Engineer: The target is a TetR/AcrR family transcriptional regulator from uncultured Ruegeria sp.: MVKRKTGDKLGDIRRATIAEVVECRSSAASVIAIAKRAGLAVGTVYRYYENKEQLLRAVYLAVKTELHNAMMTAAAEASGSKAKIRSMWFAVLARHKGLI

The starting minibinder is: SELEELKEELLEIFENDSEEAEKLKMEIKKEIIDYIKNSDDEDLKAISDDELEEFADYLVDLVIDLLKGDKDPEKFEKWFLKSFNIMKNN

The two are predicted to dock like this:
Amino acid sequence: MVKRKTGDKLGDIRRATIAEVVECRSSAASVIAIAKRAGLAVGTVYRYYENKEQLLRAVYLAVKTELHNAMMTAAAEASGSKAKIRSMWFAVLARHKGLI
Amino acid sequence: SELEELKEELLEIFENDSEEAEKLKMEIKKEIIDYIKNSDDEDLKAISDDELEEFADYLVDLVIDLLKGDKDPEKFEKWFLKSFNIMKNN
Repeated sequence: MVKRKTGDKLGDIRRATIAEVVECRSSAASVIAIAKRAGLAVGTVYRYYENKEQLLRAVYLAVKTELHNAMMTAAAEASGSKAKIRSMWFAVLARHKGLI
Repeated sequence: SELEELKEELLEIFENDSEEAEKLKMEIKKEIIDYIKNSDDEDLKAISDDELEEFADYLVDLVIDLLKGDKDPEKFEKWFLKSFNIMKNN
């Protein structure tokens, strides 16, 4: 029995939020526009988030966590302090670019 | 571990806001700028010379914030939006 993952809707909302913020070039994007991009009713988005501020904070925290993990993974794979330091910055650069 | 020891050392350097911290930031910034100038990546090449220094500064600061690992996304949001506007600028 495969349980439907709650993260599918949350993932859709996160991706739609990032895409909407990128298109609008600001965090002023509306929850209505985000819901439309995610293919969800506005009420569904509000079932997960009390307001736009909470939504944005949750999404940016998730992106921040993803970048942190990419950074530490790359550094762990590099040998020597200089290489680890360099790999941290370049891994973040590569992953940040891929988010857009 | 080596990585954990390095992380602790870097955090101590950056938290003291010392001359050592500024020297390290400048060294990393120069490497970032050189990499972008020599890159074949179309999106990176689109960053203008005027914006390249600003972009490198934001990337350095972003990585320092990521290294701290706190749960506050407010500074991250500002860096994300600024760096994206630079990269997407026409």

What is the site like?

Analyst: It is mostly helical, with a hydrophobic stretch around target M71, I85, W89 and L93, charges at K64 and K97, and a flank around V22 and Y60. All structures and outcomes here are computed predictions, untested by experiment.

Engineer: Binder I64 only grazes target W89. Does I64→W reduce predicted affinity?

Analyst: Yes, it does. The tryptophan finds no steady contact, and binder F14 loses target W89, so the bulk may disturb nearby packing.

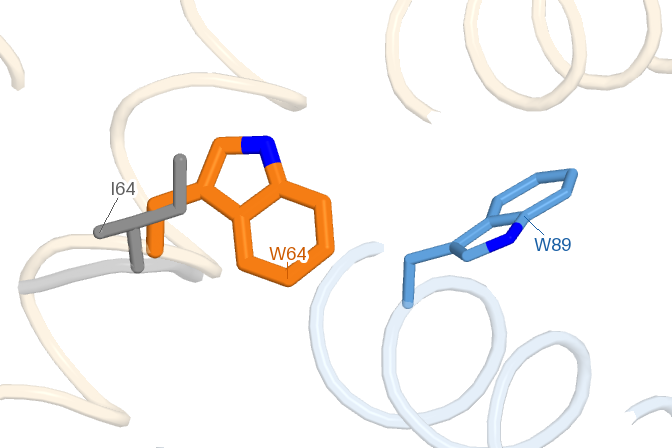
I64→W near target W89, with the old side chain gray, the new orange and target residues blue. Only one of the repeated predictions is pictured each time, with dashes for its possible hydrogen bonds; the text goes by what most predictions agree on, which may be fewer bonds.

Engineer: Binder L3 rests on target M72, A75 and A76. Is modelled binding preserved with L3→E?

Analyst: No, it's reduced. Glutamate forms a salt bridge with target K84 but leaves M72, apparently a poor trade for hydrophobic contact.

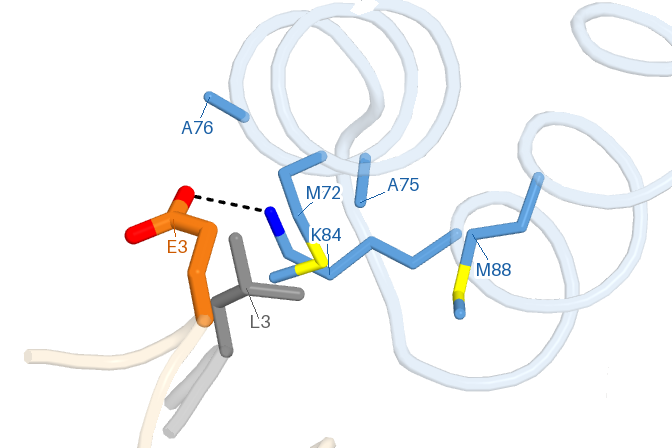
L3→E with target M72, A75, A76 and K84.

Engineer: Binder F14 lies against target W89. Does predicted binding survive F14→H intact?

Analyst: No, it weakens greatly, and the binder cannot be placed reliably. A polar ring probably suits this hydrophobic spot poorly.

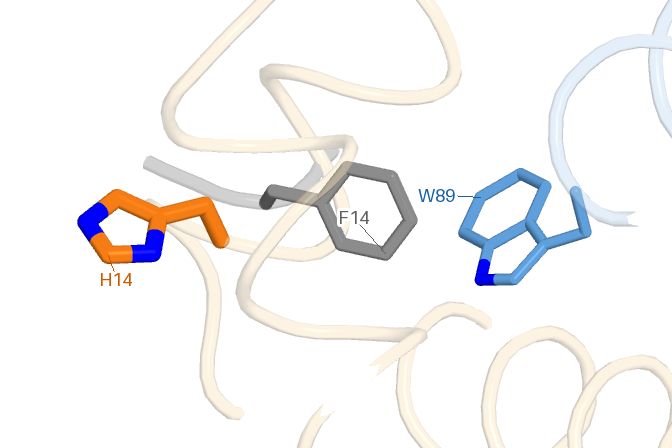
F14→H overlaid on the earlier pose, with target W89.

Engineer: Binder F76 contacts target Y60, V63, K64 and L67. Is binding expected to be better or worse after F76→W?

Analyst: Neither, it should be similar, so F76 stays. Tryptophan touches target S27, L56 and Y60, perhaps exchanging one patch for an equivalent one.

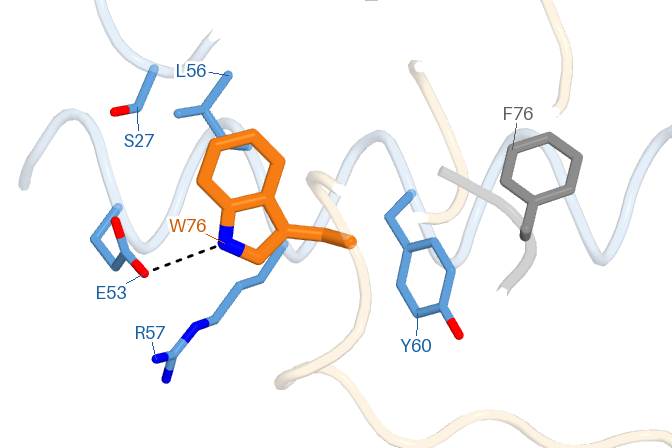
F76→W with target S27, L56 and Y60, the old binder overlaid on the new pose.

Engineer: Binder D43 forms a salt bridge with target K97, and binder V60 touches target W89. My colleague expects D43→E/V60→F to bind more poorly. Is that so?

Analyst: Yes, the prediction agrees. The salt bridge goes, and although F60 keeps target W89, binder F14 loses it. Either mutation could be responsible.

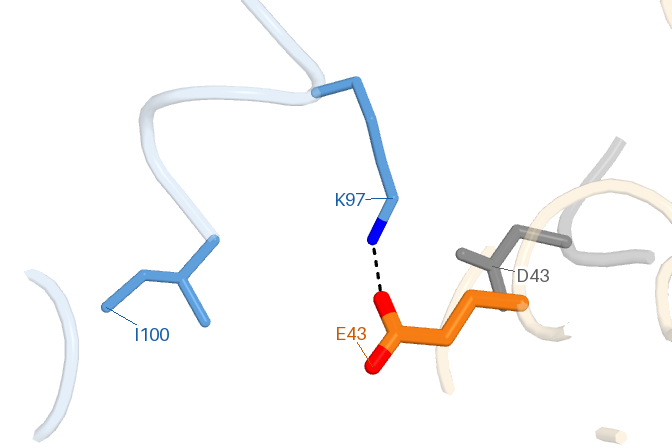
D43→E with target K97 and I100.

Engineer: Binder L44 leans on target K97. Does L44→W lower computed affinity?

Analyst: No, it's about unchanged, and L44 stays. Tryptophan adds target L93, possibly offset by binder D65 losing its salt bridge to target K64.

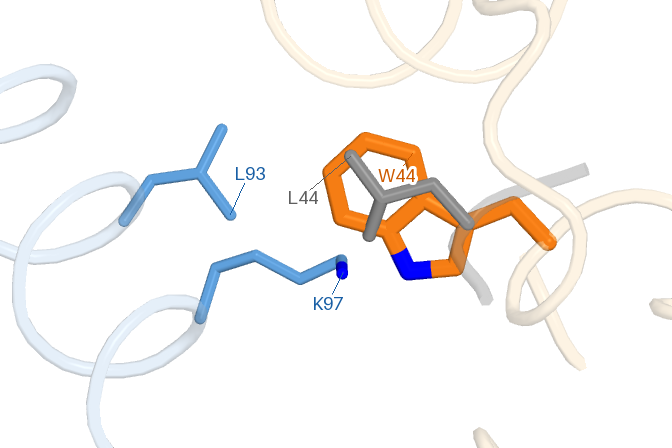
L44→W with target L93 and K97, the old binder overlaid on the new pose.

Engineer: Binder L66 nestles among target K64, L67, H68, M71 and V92, and binder F76 covers the Y60 patch. Is predicted binding preserved with L66→M/F76→Y?

Analyst: No, it falls sharply, and the pose shifts. Methionine keeps those neighbours but loses a backbone hydrogen bond to target H68, while tyrosine leaves its patch. Burying a hydroxyl may be costly, though this step cannot separate the mutations.

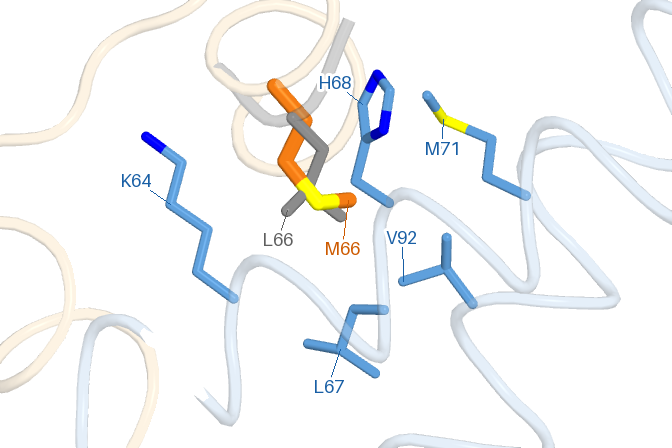
L66→M with target K64, L67, H68, M71 and V92.

Engineer: Binder F84 touches target V22 and I100, M87 touches target K97, and K88 skims target V22 and R25. Does modelled binding survive F84→Y/M87→Q/K88→Q?

Analyst: No, it weakens. Q88 hydrogen-bonds to target R25, but Y84 loses target I100 and Q87 moves to target H96. This face of helix 5 may prefer nonpolar side chains.

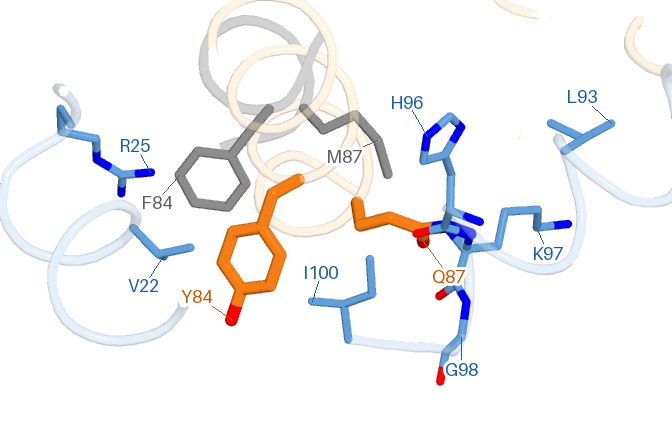
F84→Y/M87→Q with target V22, H96, K97 and I100.

Engineer: Binder E2 grazes target K84, L66 fills the pocket by target H68, and E74 has no steady partner. Is predicted binding better or worse after E2→R/L66→I/E74→R?

Analyst: Worse, apparently. Neither arginine finds a partner, isoleucine keeps only target L67, H68 and M71, and binder helix 1 loses some packing. No single cause is isolated.

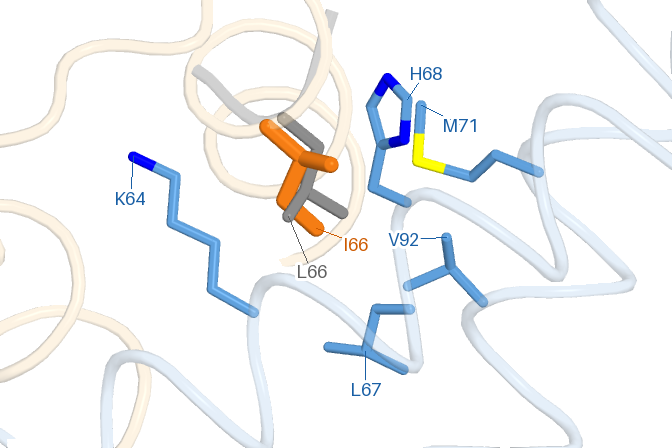
L66→I with target K64, L67, H68, M71 and V92.

Engineer: Binder K88 just brushes target V22 and R25. My colleague expects K88→N alone to weaken binding. Do you?

Analyst: Yes, that is the prediction. Asparagine gains a backbone hydrogen bond to target R25, but binder D43 and F80 lose packing on target K97 and H96. The local contacts don't explain why.

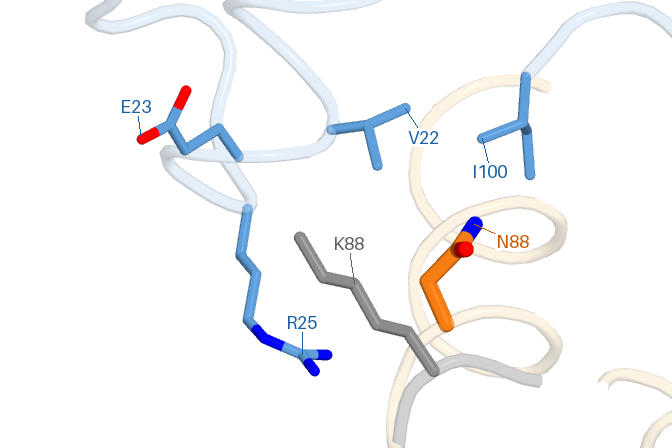
K88→N with target V22, R25 and I100.

Engineer: Binder L6 touches target S81, K84 and I85; I28 touches target I85 and W89; F55 touches target L93. Does L6→F/I28→K/F55→L reduce predicted affinity?

Analyst: Yes. F6 adds target M88, but L55 loses steady contact and K28 brings a charge to the same hydrophobic partners. Either might outweigh the gain.

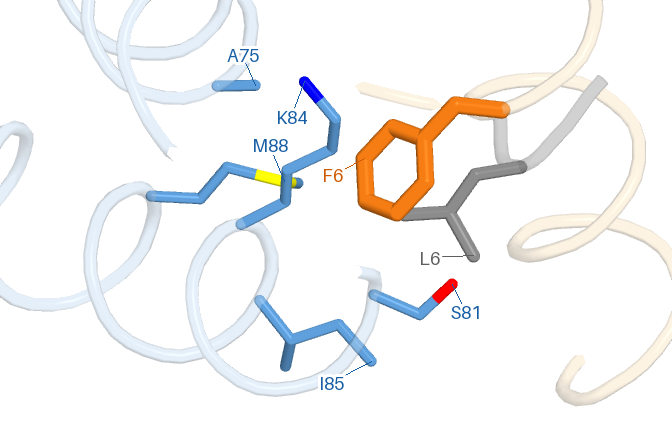
L6→F with target S81, K84, I85 and M88.

Engineer: Back to binder L66, beside target L67, M71 and V92. Is computed binding preserved with L66→H?

Analyst: No, it's greatly reduced, with no dependable pose. The pocket probably needs a nonpolar occupant. The starting sequence remains the best design so far.

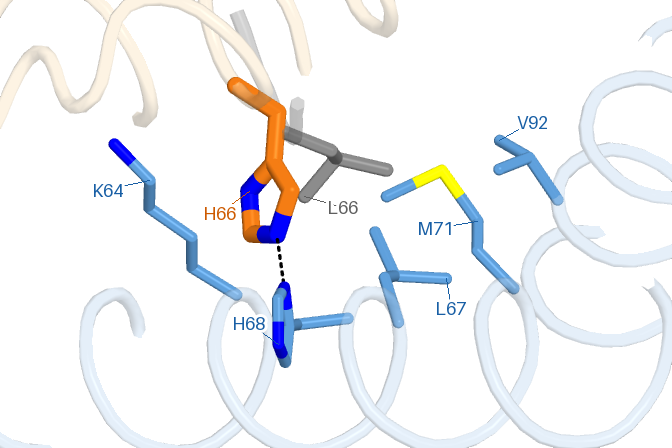
L66→H with target K64, L67, H68, M71 and V92.

Engineer: Binder I13 has no steady target contact, L66 occupies that pocket, and F84 meets target V22 and I100. Does predicted binding survive I13→L/L66→I/F84→L?

Analyst: Yes, and it improves, so all three carry forward. I66 holds most of the pocket, while L84 adds target V21 and a backbone hydrogen bond to target R25. Leucine may fit that flank better, but the credit belongs to the set.

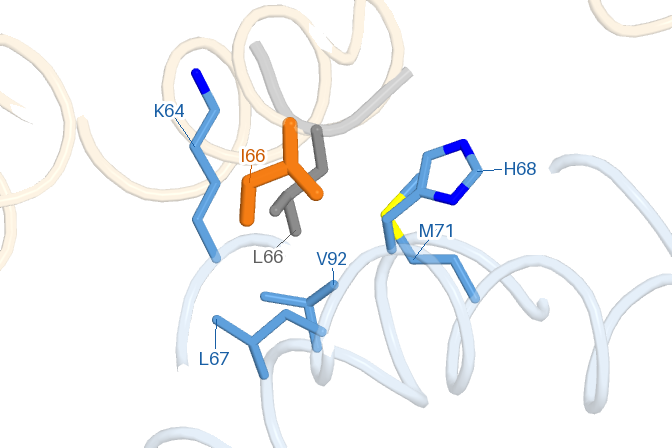
L66→I with target K64, L67, H68, M71 and V92.

Engineer: Binder K71, in a loop, hardly reaches target L61. Is modelled binding better or worse after K71→G?

Analyst: Neither, it's similar to the best design so far, which keeps K71. Glycine only skims target R57 and L61, suggesting this side chain contributes little.

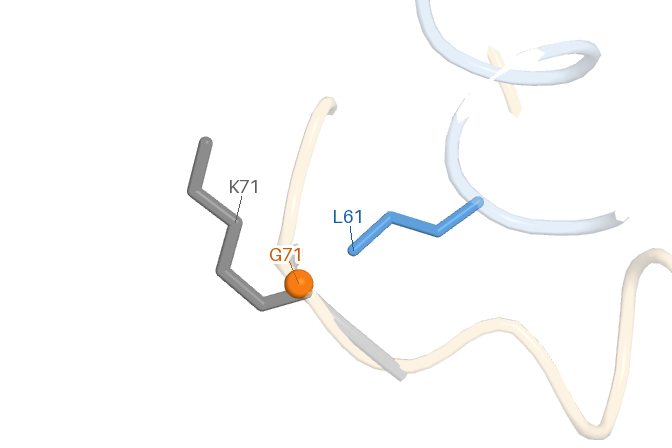
K71→G with target L61.

Engineer: Binder L6 touches target S81, K84 and I85; E77 hydrogen-bonds to target S27 and touches Y60; L84 covers the target's V22 flank. Is L6→V/E77→L/L84→M expected to bind more poorly, as my colleague thinks?

Analyst: Yes, it is. Valine loses target K84, leucine loses the S27 bond, and methionine leaves target V21 and V22 for H96. Each loss could contribute.

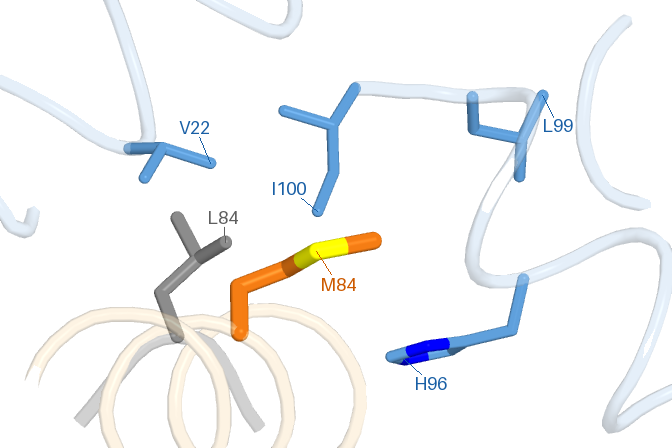
L84→M with target V22, H96, L99 and I100, the old binder overlaid on the new pose.

Engineer: Binder W79 has no steady target contact, and N85 grazes target R25. Does W79→F/N85→I reduce predicted affinity?

Analyst: No, it raises it, and both are kept. Binder I85 settles against target R25, plausibly along its hydrocarbon stem. F79 still has no target partner, though it could help indirectly, as neighbouring F80 gains target V63.

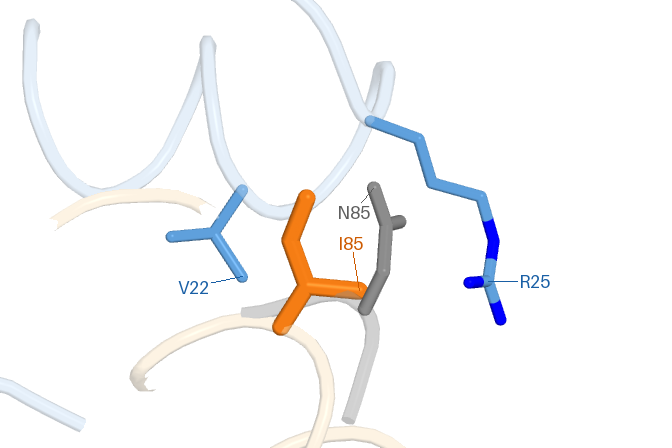
N85→I with target V22 and R25, the old binder overlaid on the new pose.

Engineer: Binder D43 now rests on target I100. Is modelled binding preserved with D43→T?

Analyst: Preserved and improved, so it carries forward. Threonine scarcely touches I100, but binder K88 gains that contact and binder Y35 gains target W89. With the K97 salt bridge already gone, shedding a charge beside a hydrophobic residue may help.

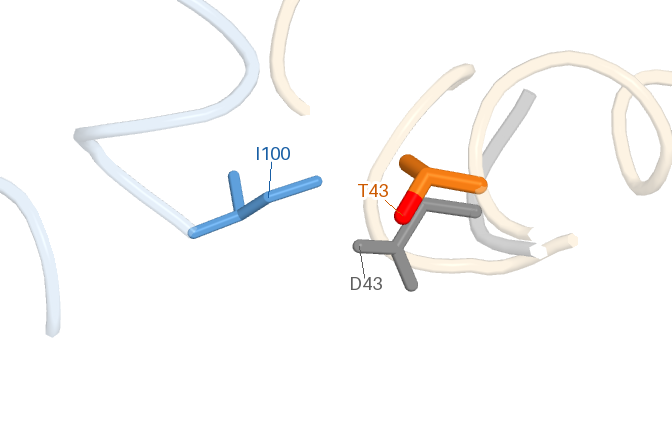
D43→T with target I100.

Engineer: Binder L81 contacts target V21, V22 and S26, and L84 now contacts target V22, H96, L99 and I100. Does predicted binding survive L81→F/L84→R?

Analyst: No, it drops steeply and the pose changes. Phenylalanine moves to target R25, while arginine hydrogen-bonds to the target's V22 backbone but abandons H96, L99 and I100. Added bulk and charge probably fit this patch badly.

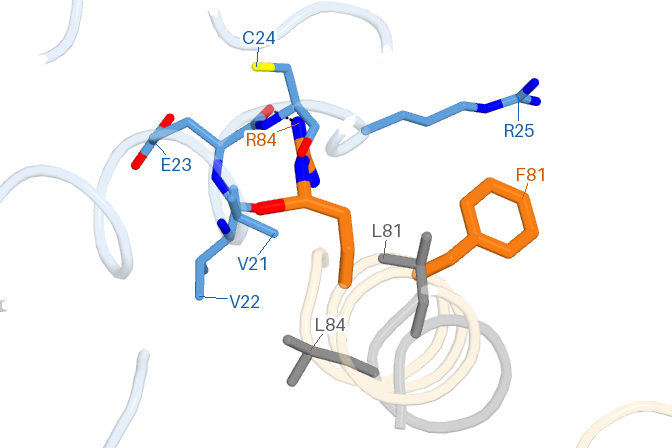
L81→F/L84→R with target V21, V22, E23 and R25, the old binder overlaid on the new pose.

Engineer: Binder L59 sits on target L93. Is computed binding better or worse after L59→I?

Analyst: Neither, it should be similar, so L59 stays. Isoleucine adds target V92 and H96, but binder L44 and V63 lose contacts, which may cancel the gain.

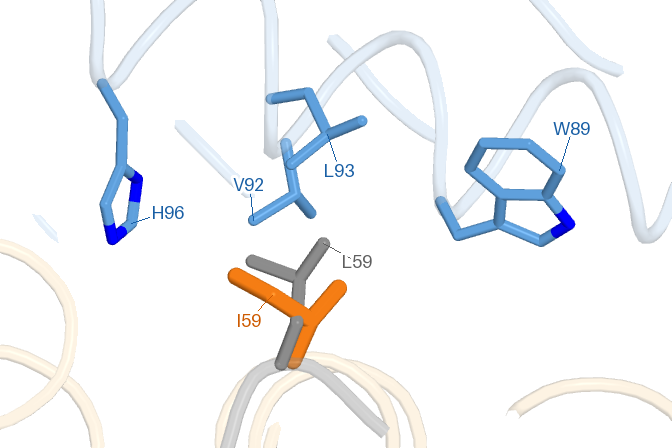
L59→I with target W89, V92, L93 and H96.

Engineer: Which design is best overall?

Analyst: The one carrying I13→L/D43→T/L66→I/W79→F/F84→L/N85→I, predicted to bind far better than the start, with a confidently modelled interface: SELEELKEELLELFENDSEEAEKLKMEIKKEIIDYIKNSDDETLKAISDDELEEFADYLVDLVIDILKGDKDPEKFEKFFLKSLIIMKNN

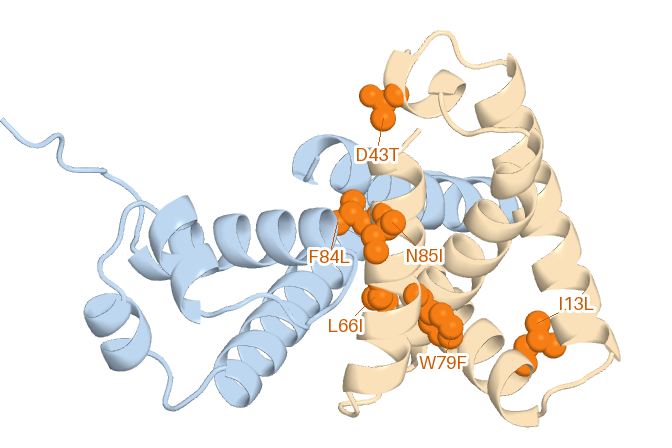
The final complex, with the target pale blue, the binder pale orange and mutated side chains as orange spheres.

Engineer: What does this target want from a binder?

Analyst: The predictions favor broad hydrophobic coverage. Binder L3 and L6 cover target M72 and I85, while binder I28, I32, Y35, F55 and V63 gather around target W89 and L93. They favor leucine or isoleucine at binder 66, phenylalanine or tryptophan at 76, and aliphatic residues at 81, 84 and 85 against the target's V22 flank. Binder D41, D65 and E77 supply polar links to target K97, K64 and S27, and threonine suits binder 43 once its salt bridge is gone.

They disfavor histidine at binder 14 or 66, glutamate at 3, tryptophan at 64 and asparagine at 88. Polar replacements at 28, 76, 84 and 87 also look risky, though those appear only in combinations. A new hydrogen bond or salt bridge is not expected to compensate for lost hydrophobic packing here.